The target surface covered by this nanobody is a helical stretch of aromatic, aliphatic and acidic side chains, bordered by loops carrying aspartate and arginine. It belongs to a PTS EIIB type-4 domain-containing protein from Bacillota.

Target sequence: MKNVFVRIDDRLLHGQVVVSWIPYLRAKEVVIADDEYANDEFISELIKSSGPEGVIVHVKTIDETAAYLSDDNQNKILVLLRSIEGIKKLIKKTKISSINIGGVGAAQGRKRYYNSIHLSDDELNILNDIANDNIYVEIRILPKDKAIIIKGN

Starting nanobody: QVQLVESGGGLVQAGGSLRLSCAASGFTFGNYYMAWFRRAPGKEREFVAYIDSDDGSTEYTDSVKGRFTISRDHAKNTVSLQMNSLRPEDTAVYYCAKAIYVDNPWRVYWGQGTRVTVSA

Predicted starting complex, target first:
């Protein structure tokens, strides 16, 4: 649990994550927590093969991720989810103390919230509810950026 | 739209060789991967091999390493699977697949499959 960093990034594992977040966190494992991709045998193979040297990349359903995180783990784990809906499901099944929002792009029903981060009203409500449950919620695109904290209401 | 048609399946004795081919048609843009998967009777479909369209790098499941070779022919827009030293456990329907990254997320297209039977 202490070695787990949870990030929402709608592009999941991409170049910016590889060159900045993985080294910054000293992550030895990446868990892609996504029900669609975990159930796609070709996409999951491509994603598992895409990580940098020395980093194990897993592709798991939300349920499998919750189970994996519940075990004691010596490694530093970066958990990536595509959506705020996915994180809502994950936190119901395992204890998560903090959430990083790093990639949520423009889409129908979303409004620009901060920089490149776009959120719908429903998504913002979910994040506020999470923060109200004493979970630290930050927007921080790169490790060097100053975090914008979602405090709840 | 992408259409994939496999060919080259058949009956072969153990120790023999067979070459599968997959003809791809339709629009393709950006980087993509071509792959072979297989489904043995009563089992789930499993990964066999893929090849990257850009740099030609390949990956294989452990049970076929050294025996199977995936390759592509850019001019014919085909991907092939050369299967050597075949074993009865290689008996399966073999499927061609193409994965394209479009907008976030990946899109995957599947062929209908070609049957390979390896007799003892």
């Amino acid at each position: 649990m202490k070695n787990v960093f949870v990030r929402i990034d709608d592009r999941l594992l991409h170049g910016q994550v590889v060159v900045s977040w993985i080294p910054y966190l000293r992550a030895k494992e990446v868990v892609i927590a996504d029900d669609e991709y975990a159930n796609d045998e070709f996409i999951s193979e491509l994603i598992k093969s895409s990580g940098p040297e020395g980093v194990i990349v897993h592709v798991k359903t939300i349920d499998e991720t919750a189970a994996y995180l519940s075990d004691d783990n010596q490694n530093k784990i970066l958990v990536l989810l595509r959506s705020i809906e996915g994180i809502k499901k994950l936190i119901k099944k395992t204890k998560i103390s903090s959430i990083n929002i790093g990639g949520v792009g423009a889409a129908q029903g979303r409004k620009r919230y901060y920089n490149s981060i776009h959120l719908s009203d429903d998504e913002l409500n979910i994040l506020n509810d999470i923060a109200n449950d004493n979970i630290y919620v930050e927007i921080r695109i790169l490790p060097k950026d100053k975090a914008i904290i979602i405090k709840g209401n | 739209q992408v259409q994939l048609v496999e060919s080259g399946g058949g009956l072969v004795q153990a120790g023999g060789s067979l070459r599968l081919s997959c003809a791809a048609s339709g629009f393709t843009f950006g980087n993509y991967y071509m792959a072979w998967f297989r489904r043995a009777p009563g089992k789930e479909r499993e990964f066999v091999a893929y090849i990257d369209s850009d740099d030609g790098s390949t990956e294989y499941t452990d049970s076929v390493k050294g025996r199977f070779t995936i390759s592509r022919d850019h001019a014919k827009n085909t991907v092939s699977l050369q299967m050597n030293s075949l074993r009865p456990e290689d008996t399966a329907v073999y499927y061609c697949a193409k994965a394209i990254y479009v907008d976030n997320p990946w899109r995957v297209y599947w062929g209908q499959g070609t049957r390979v039977t390896v007799s003892a």

All structures here are modeled, and every statement about binding is a prediction from those models, not a measurement. Residues are numbered sequentially along each chain, without an antibody numbering scheme. Each variant is built on and compared with the best design so far, called the reference.

## Variant 1: Y33R, W106F

With Y33R in CDR1 and W106F in CDR3, predicted binding is weaker. One replacement trades a ring for a positive charge, and the other shrinks an aromatic side chain. Neither this variant nor the starting design can be placed reliably on the target, so contacts cannot explain the difference.

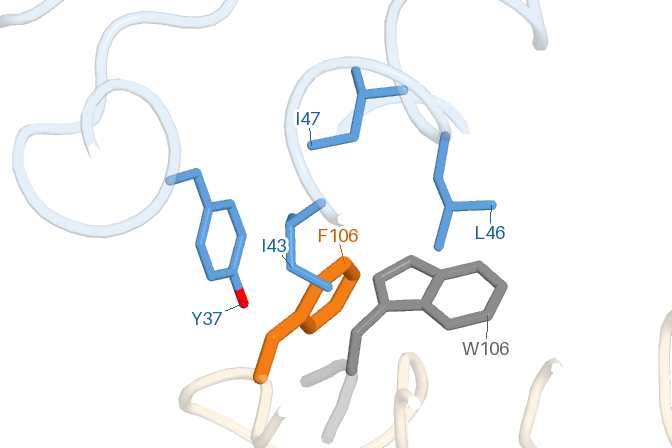
W106F is shown near target Tyr37, Ile43 and Leu46, with the old side chain gray, the new one orange and target residues blue. Dashes in these pictures mark polar contacts in a single prediction; only those that persist from model to model count as bonds in the text.

## Variant 2: Y33P, Y50R, N104D

Combining Y33P, Y50R and N104D, one in each CDR, underperforms in silico. Two aromatic rings disappear, and proline restricts the backbone, but the binding geometry remains too uncertain to assign a cause.

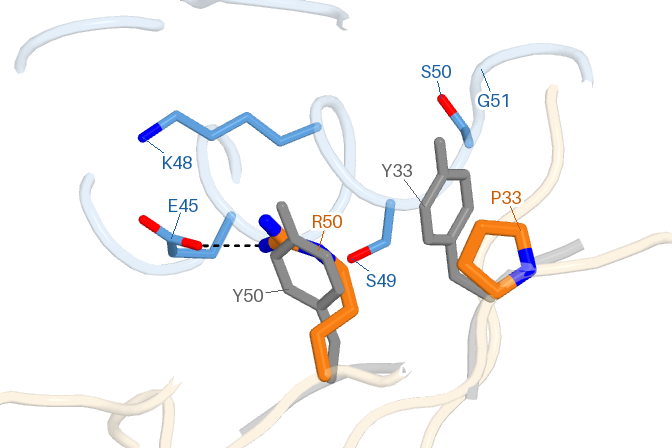
Y50R and Y33P appear near target Glu45, Lys48 and Ser49, with the old binder overlaid on the new pose.

## Variant 3: Y33T, N104H

The pair Y33T and N104H is predicted to weaken binding. CDR1 loses a ring and CDR3 gains one, again without a dependable model of the complex. The starting design remains the reference.

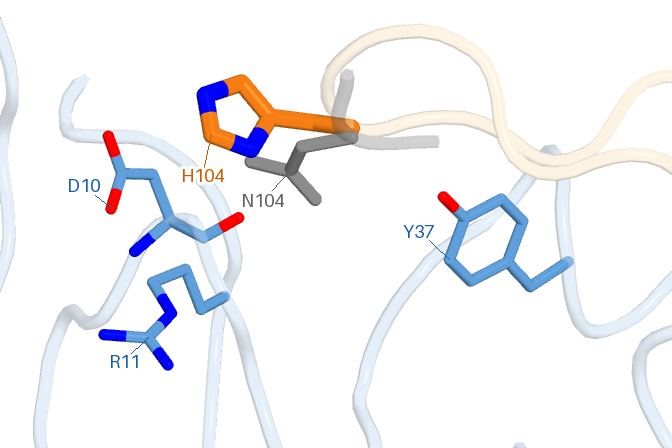
N104H is shown with target Asp10, Arg11 and Tyr37.

## Variant 4: Y50F, V108S

With Y50F in CDR2 and V108S in CDR3, predicted binding is much stronger. The nanobody now has a well-defined placement. Its Phe50 rests against target Phe42 and Leu46, while its Ser108 hydrogen-bonds to target Asp40 and contacts target Ile43.

Removing a hydroxyl plausibly suits the hydrophobic patch, and adding one suits the acidic border, although their contributions cannot be separated. Both carry forward in the new reference.

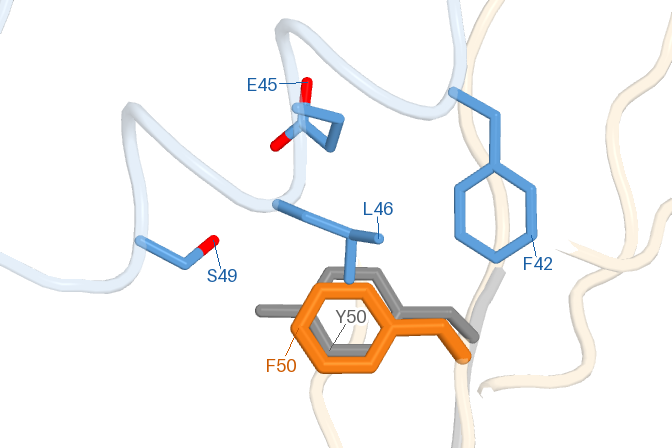
Y50F is shown with target Phe42, Glu45, Leu46 and Ser49.

## Variant 5: N104R

On its own, N104R in CDR3 is predicted to weaken binding greatly. The reference's Asn104 hydrogen-bonds to the backbone of target Asp10, whereas the variant has no reliable placement. A long, charged arginine probably cannot fit where the compact amide does.

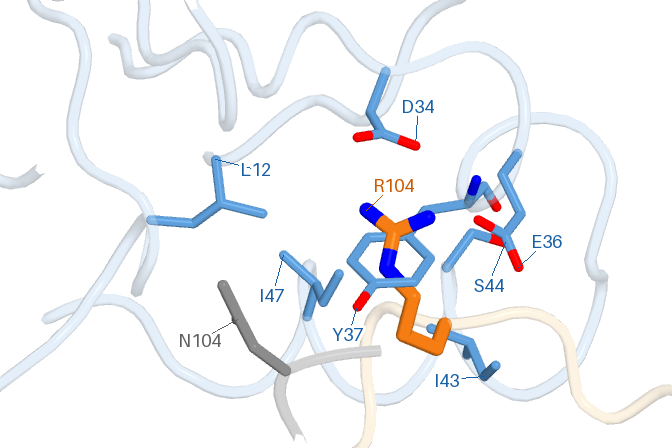
N104R is overlaid on the earlier pose near target Leu12, Asp34, Glu36 and Tyr37.

## Variant 6: Y33W, A99F

Together, Y33W and A99F underperform badly in silico. In the reference, Tyr33 lies against target Phe42 and Leu46, and Ala99 in CDR3 meets the same phenylalanine. Enlarging both may crowd that ring, though the variant's geometry is uncertain.

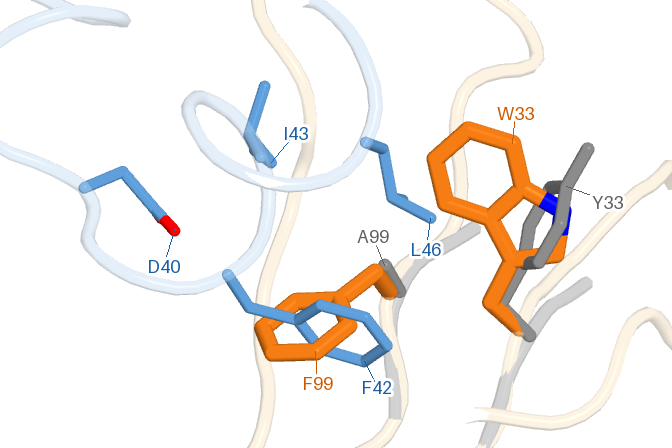
Y33W and A99F are overlaid on the earlier pose near target Phe42, Ile43 and Leu46.

## Variant 7: A97D, R107W

Predicted binding is far weaker with the CDR3 replacements A97D and R107W. Binder Ala97 previously contacts target Phe42, while binder Arg107 only grazes target Ile43. The new complex is poorly defined. A carboxylate beside a hydrophobic ring is a likely cost, but the bulky tryptophan may also contribute.

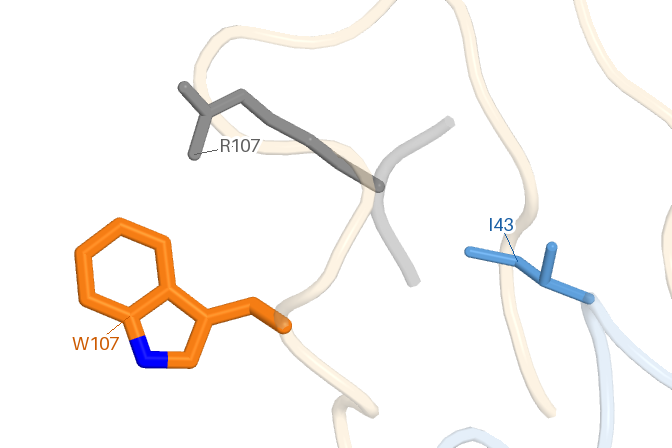
R107W is overlaid on the earlier pose beside target Ile43.

## Variant 8: M34A, W106L, R107I

The combination of M34A, W106L and R107I is predicted to weaken binding sharply, and its placement is unreliable. The reference's Trp106 contacts target Tyr37, Ile43 and Leu46 and forms a backbone hydrogen bond with that tyrosine. Binder Met34, in CDR1, and Arg107 make only glancing contacts, so losing the broad indole is the likeliest, though unisolated, cause.

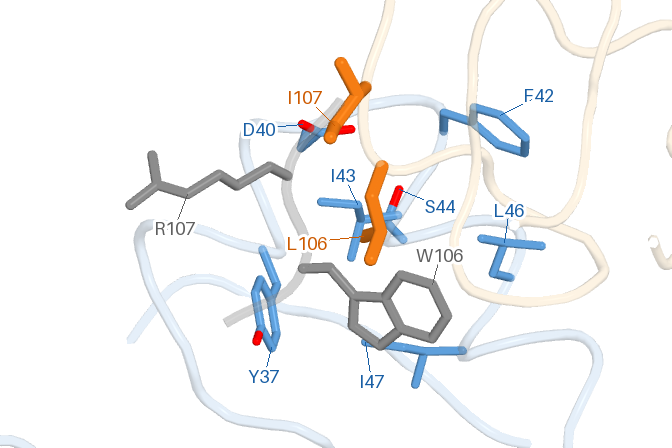
W106L and R107I are overlaid on the earlier pose near target Tyr37, Ile43 and Leu46.

## Variant 9: A35M, A97Y, S108H

With A35M, A97Y and S108H, the nanobody underperforms in silico by a wide margin. In the reference, Ala35 of CDR1 and Ala97 both touch target Phe42, and Ser108 hydrogen-bonds to target Asp40. All three side chains grow and no trustworthy placement emerges, suggesting too little room.

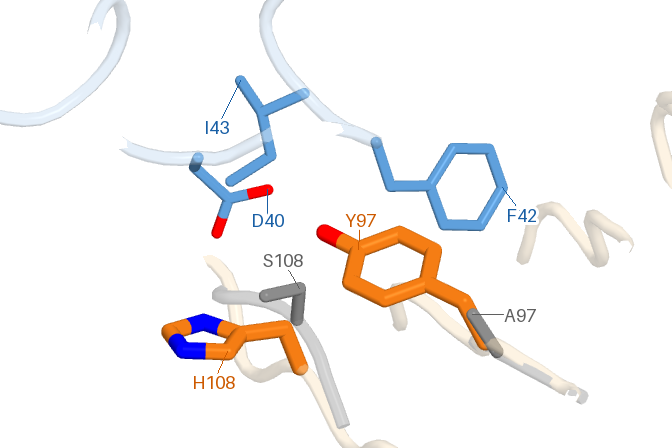
S108H and A97Y are overlaid on the earlier pose near target Asp40, Phe42 and Ile43.

## Variant 10: P105D

The single CDR3 replacement P105D is predicted to strengthen binding. Where proline simply leans on target Tyr37, aspartate hydrogen-bonds to it and forms a salt bridge with target Arg82. These gains appear to outweigh repulsion from nearby target Glu36. This variant becomes the reference.

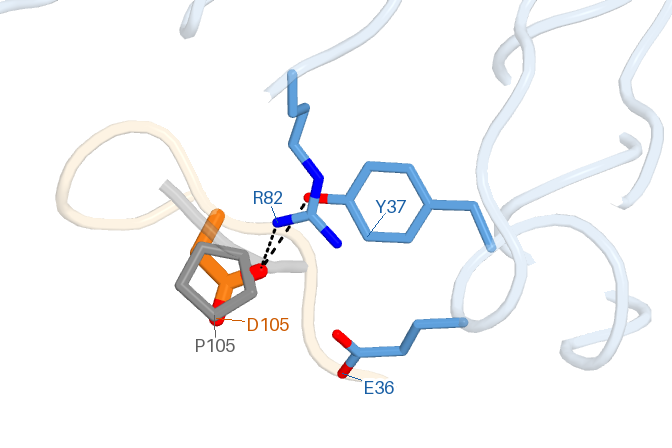
P105D is shown with target Glu36, Tyr37 and Arg82.

## Variant 11: A97V

With A97V, predicted binding is weaker. Valine keeps alanine's contact with target Phe42, but binder Trp110 loses its own. Binder Phe50 also parts from target Ser49, while binder Trp106 reaches target Ile47. Even two extra methyl groups seem enough to disturb the surrounding fit.

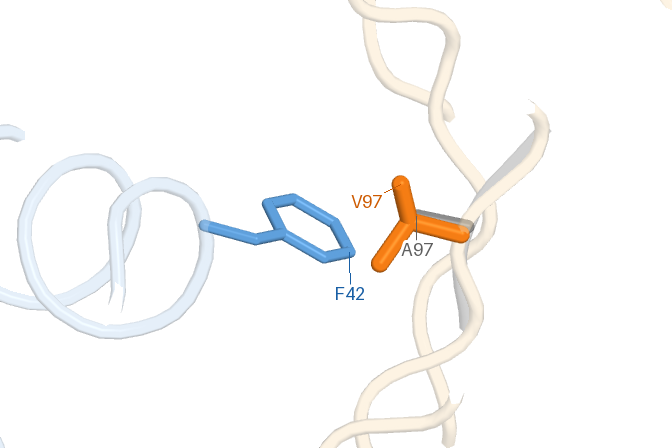
A97V is shown beside target Phe42.

## Variant 12: D52N, S53G, D105V

The variant carrying D52N, S53G and D105V outperforms the reference in silico. CDR2 positions 52 and 53 make no persistent target contact before or after. Binder Val105 only brushes target Tyr37 and Arg82, giving up the hydrogen bond and salt bridge but also ending the repulsion from target Glu36. Binder Phe50 loses contact with target Ser49.

These contacts do not readily explain the gain. Removing two negative charges may suit this acidic surface, or glycine may relax CDR2. All three replacements enter the reference.

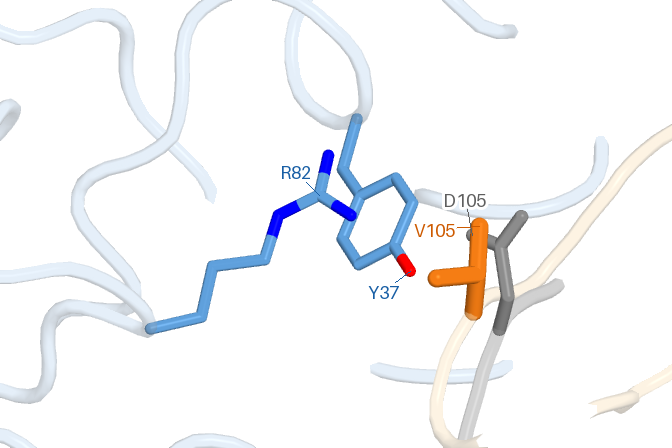
D105V is shown with target Tyr37 and Arg82.

## Variant 13: F50L, N104Q, V105I

Introducing F50L, N104Q and V105I makes predicted binding much weaker. Binder Phe50 sits against target Phe42, Glu45 and Leu46, whereas leucine merely skims the two hydrophobic residues. Binder Ile105 grazes only target Tyr37, and framework Arg45 loses its packing against target Glu41.

Binder Gln104 adds a hydrogen bond to target Arg11, and binder Trp106 gains contact with target Ile47. These apparently fail to compensate, with the missing ring a plausible main cost.

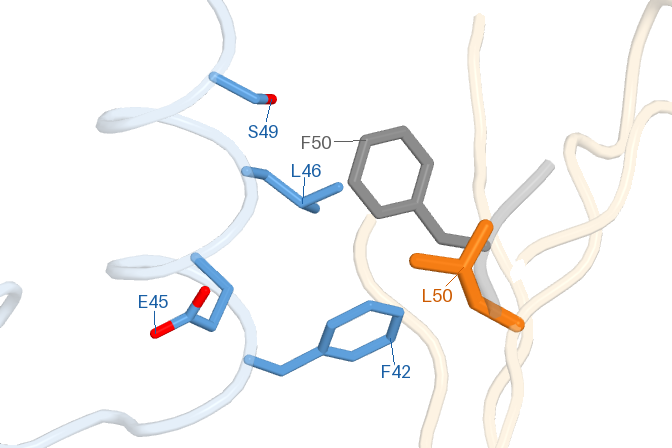
F50L is shown with target Phe42, Glu45, Leu46 and Ser49.

## Variant 14: A97Y, S108K

Pairing A97Y with S108K is predicted to weaken binding substantially. Binder Tyr97 still meets target Phe42, and binder Lys108 forms a salt bridge with target Asp40 but lacks serine's contact with target Ile43.

Elsewhere, binder Glu59 gains contact with target Ser49. However, binder Arg45 and Asn104 lose their packing against target Glu41 and Arg11, respectively, and binder Trp106 loses its backbone hydrogen bond. The larger side chains may be pushing the interface out of register.

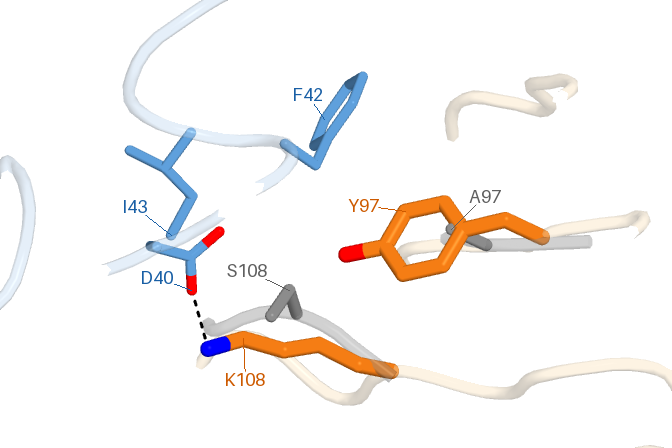
S108K and A97Y are shown with target Asp40, Phe42 and Ile43.

## Variant 15: A35I

A35I alone underperforms markedly in silico. Both alanine and isoleucine contact target Phe42, so a change of partners does not explain the result. The branched side chain is probably too large for this space.

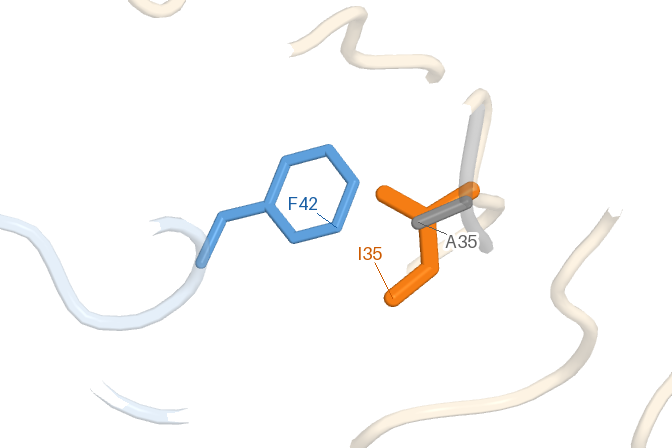
A35I is shown beside target Phe42.

## Variant 16: F50Y, V105P

Restoring two starting residues through F50Y and V105P leaves predicted binding far weaker. Binder Tyr50 keeps contact with target Phe42 and Leu46 but not Glu45. Binder Pro105 settles against target Tyr37, and binder Asn104 loses target Arg11. An unfavorable hydroxyl at position 50 would agree with variant 4, although proline may also reshape CDR3.

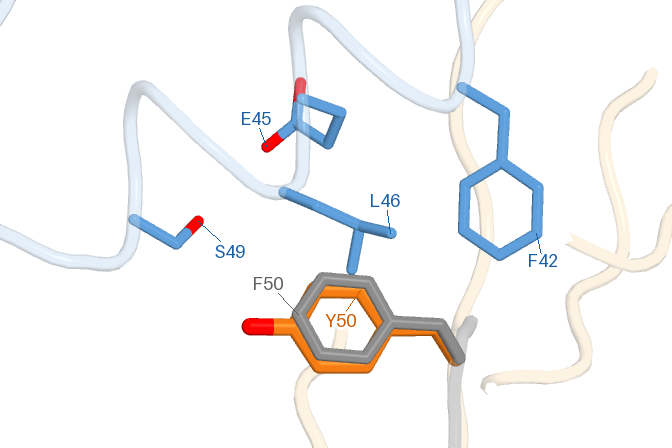
F50Y is shown with target Phe42, Glu45, Leu46 and Ser49.

## What the target asks of a binder

Variant 12 is the best design overall, with much stronger predicted binding than the start and a confidently modeled interface. Its net replacements are Y50F, D52N, S53G, P105V and V108S.

Final nanobody: QVQLVESGGGLVQAGGSLRLSCAASGFTFGNYYMAWFRRAPGKEREFVAFINGDDGSTEYTDSVKGRFTISRDHAKNTVSLQMNSLRPEDTAVYYCAKAIYVDNVWRSYWGQGTRVTVSA

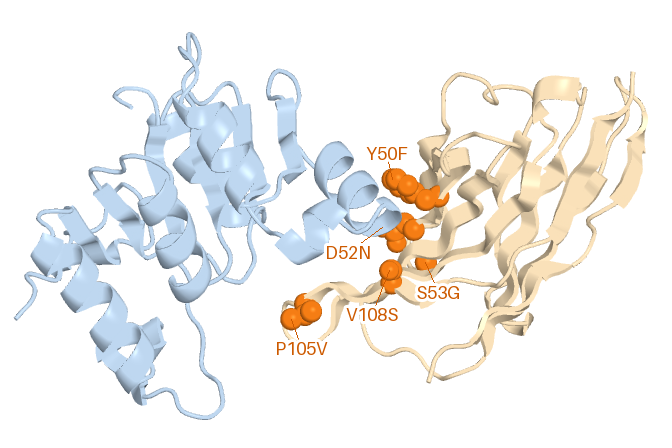
The final complex shows the target in pale blue and the binder in pale orange, with side chains that differ from the start as orange spheres.

The predictions favor a snug pocket around target Phe42, lined by aromatic binder residues Tyr33, Phe37, Phe50 and Trp110 and small ones, Ala35, Ala97 and Ala99. Binder Trp106 extends this hydrophobic surface over target Tyr37, Ile43 and Leu46. At the rim, compact polar side chains are favored, with binder Ser108 meeting target Asp40 and binder Asn104 meeting target Arg11. The framework adds a salt bridge from Arg45 to target Glu41 and a contact from Phe47 to target Glu45. Binder position 105 accommodates aspartate or valine.

Single replacements argue most directly against enlarging binder Ala35 or Ala97 and against arginine at 104. Combined replacements suggest also avoiding bulk at 99 and 108, tyrosine at 50, and loss of the rings at 50 and 106. The models favor preserving this close fit over adding a polar contact at its expense.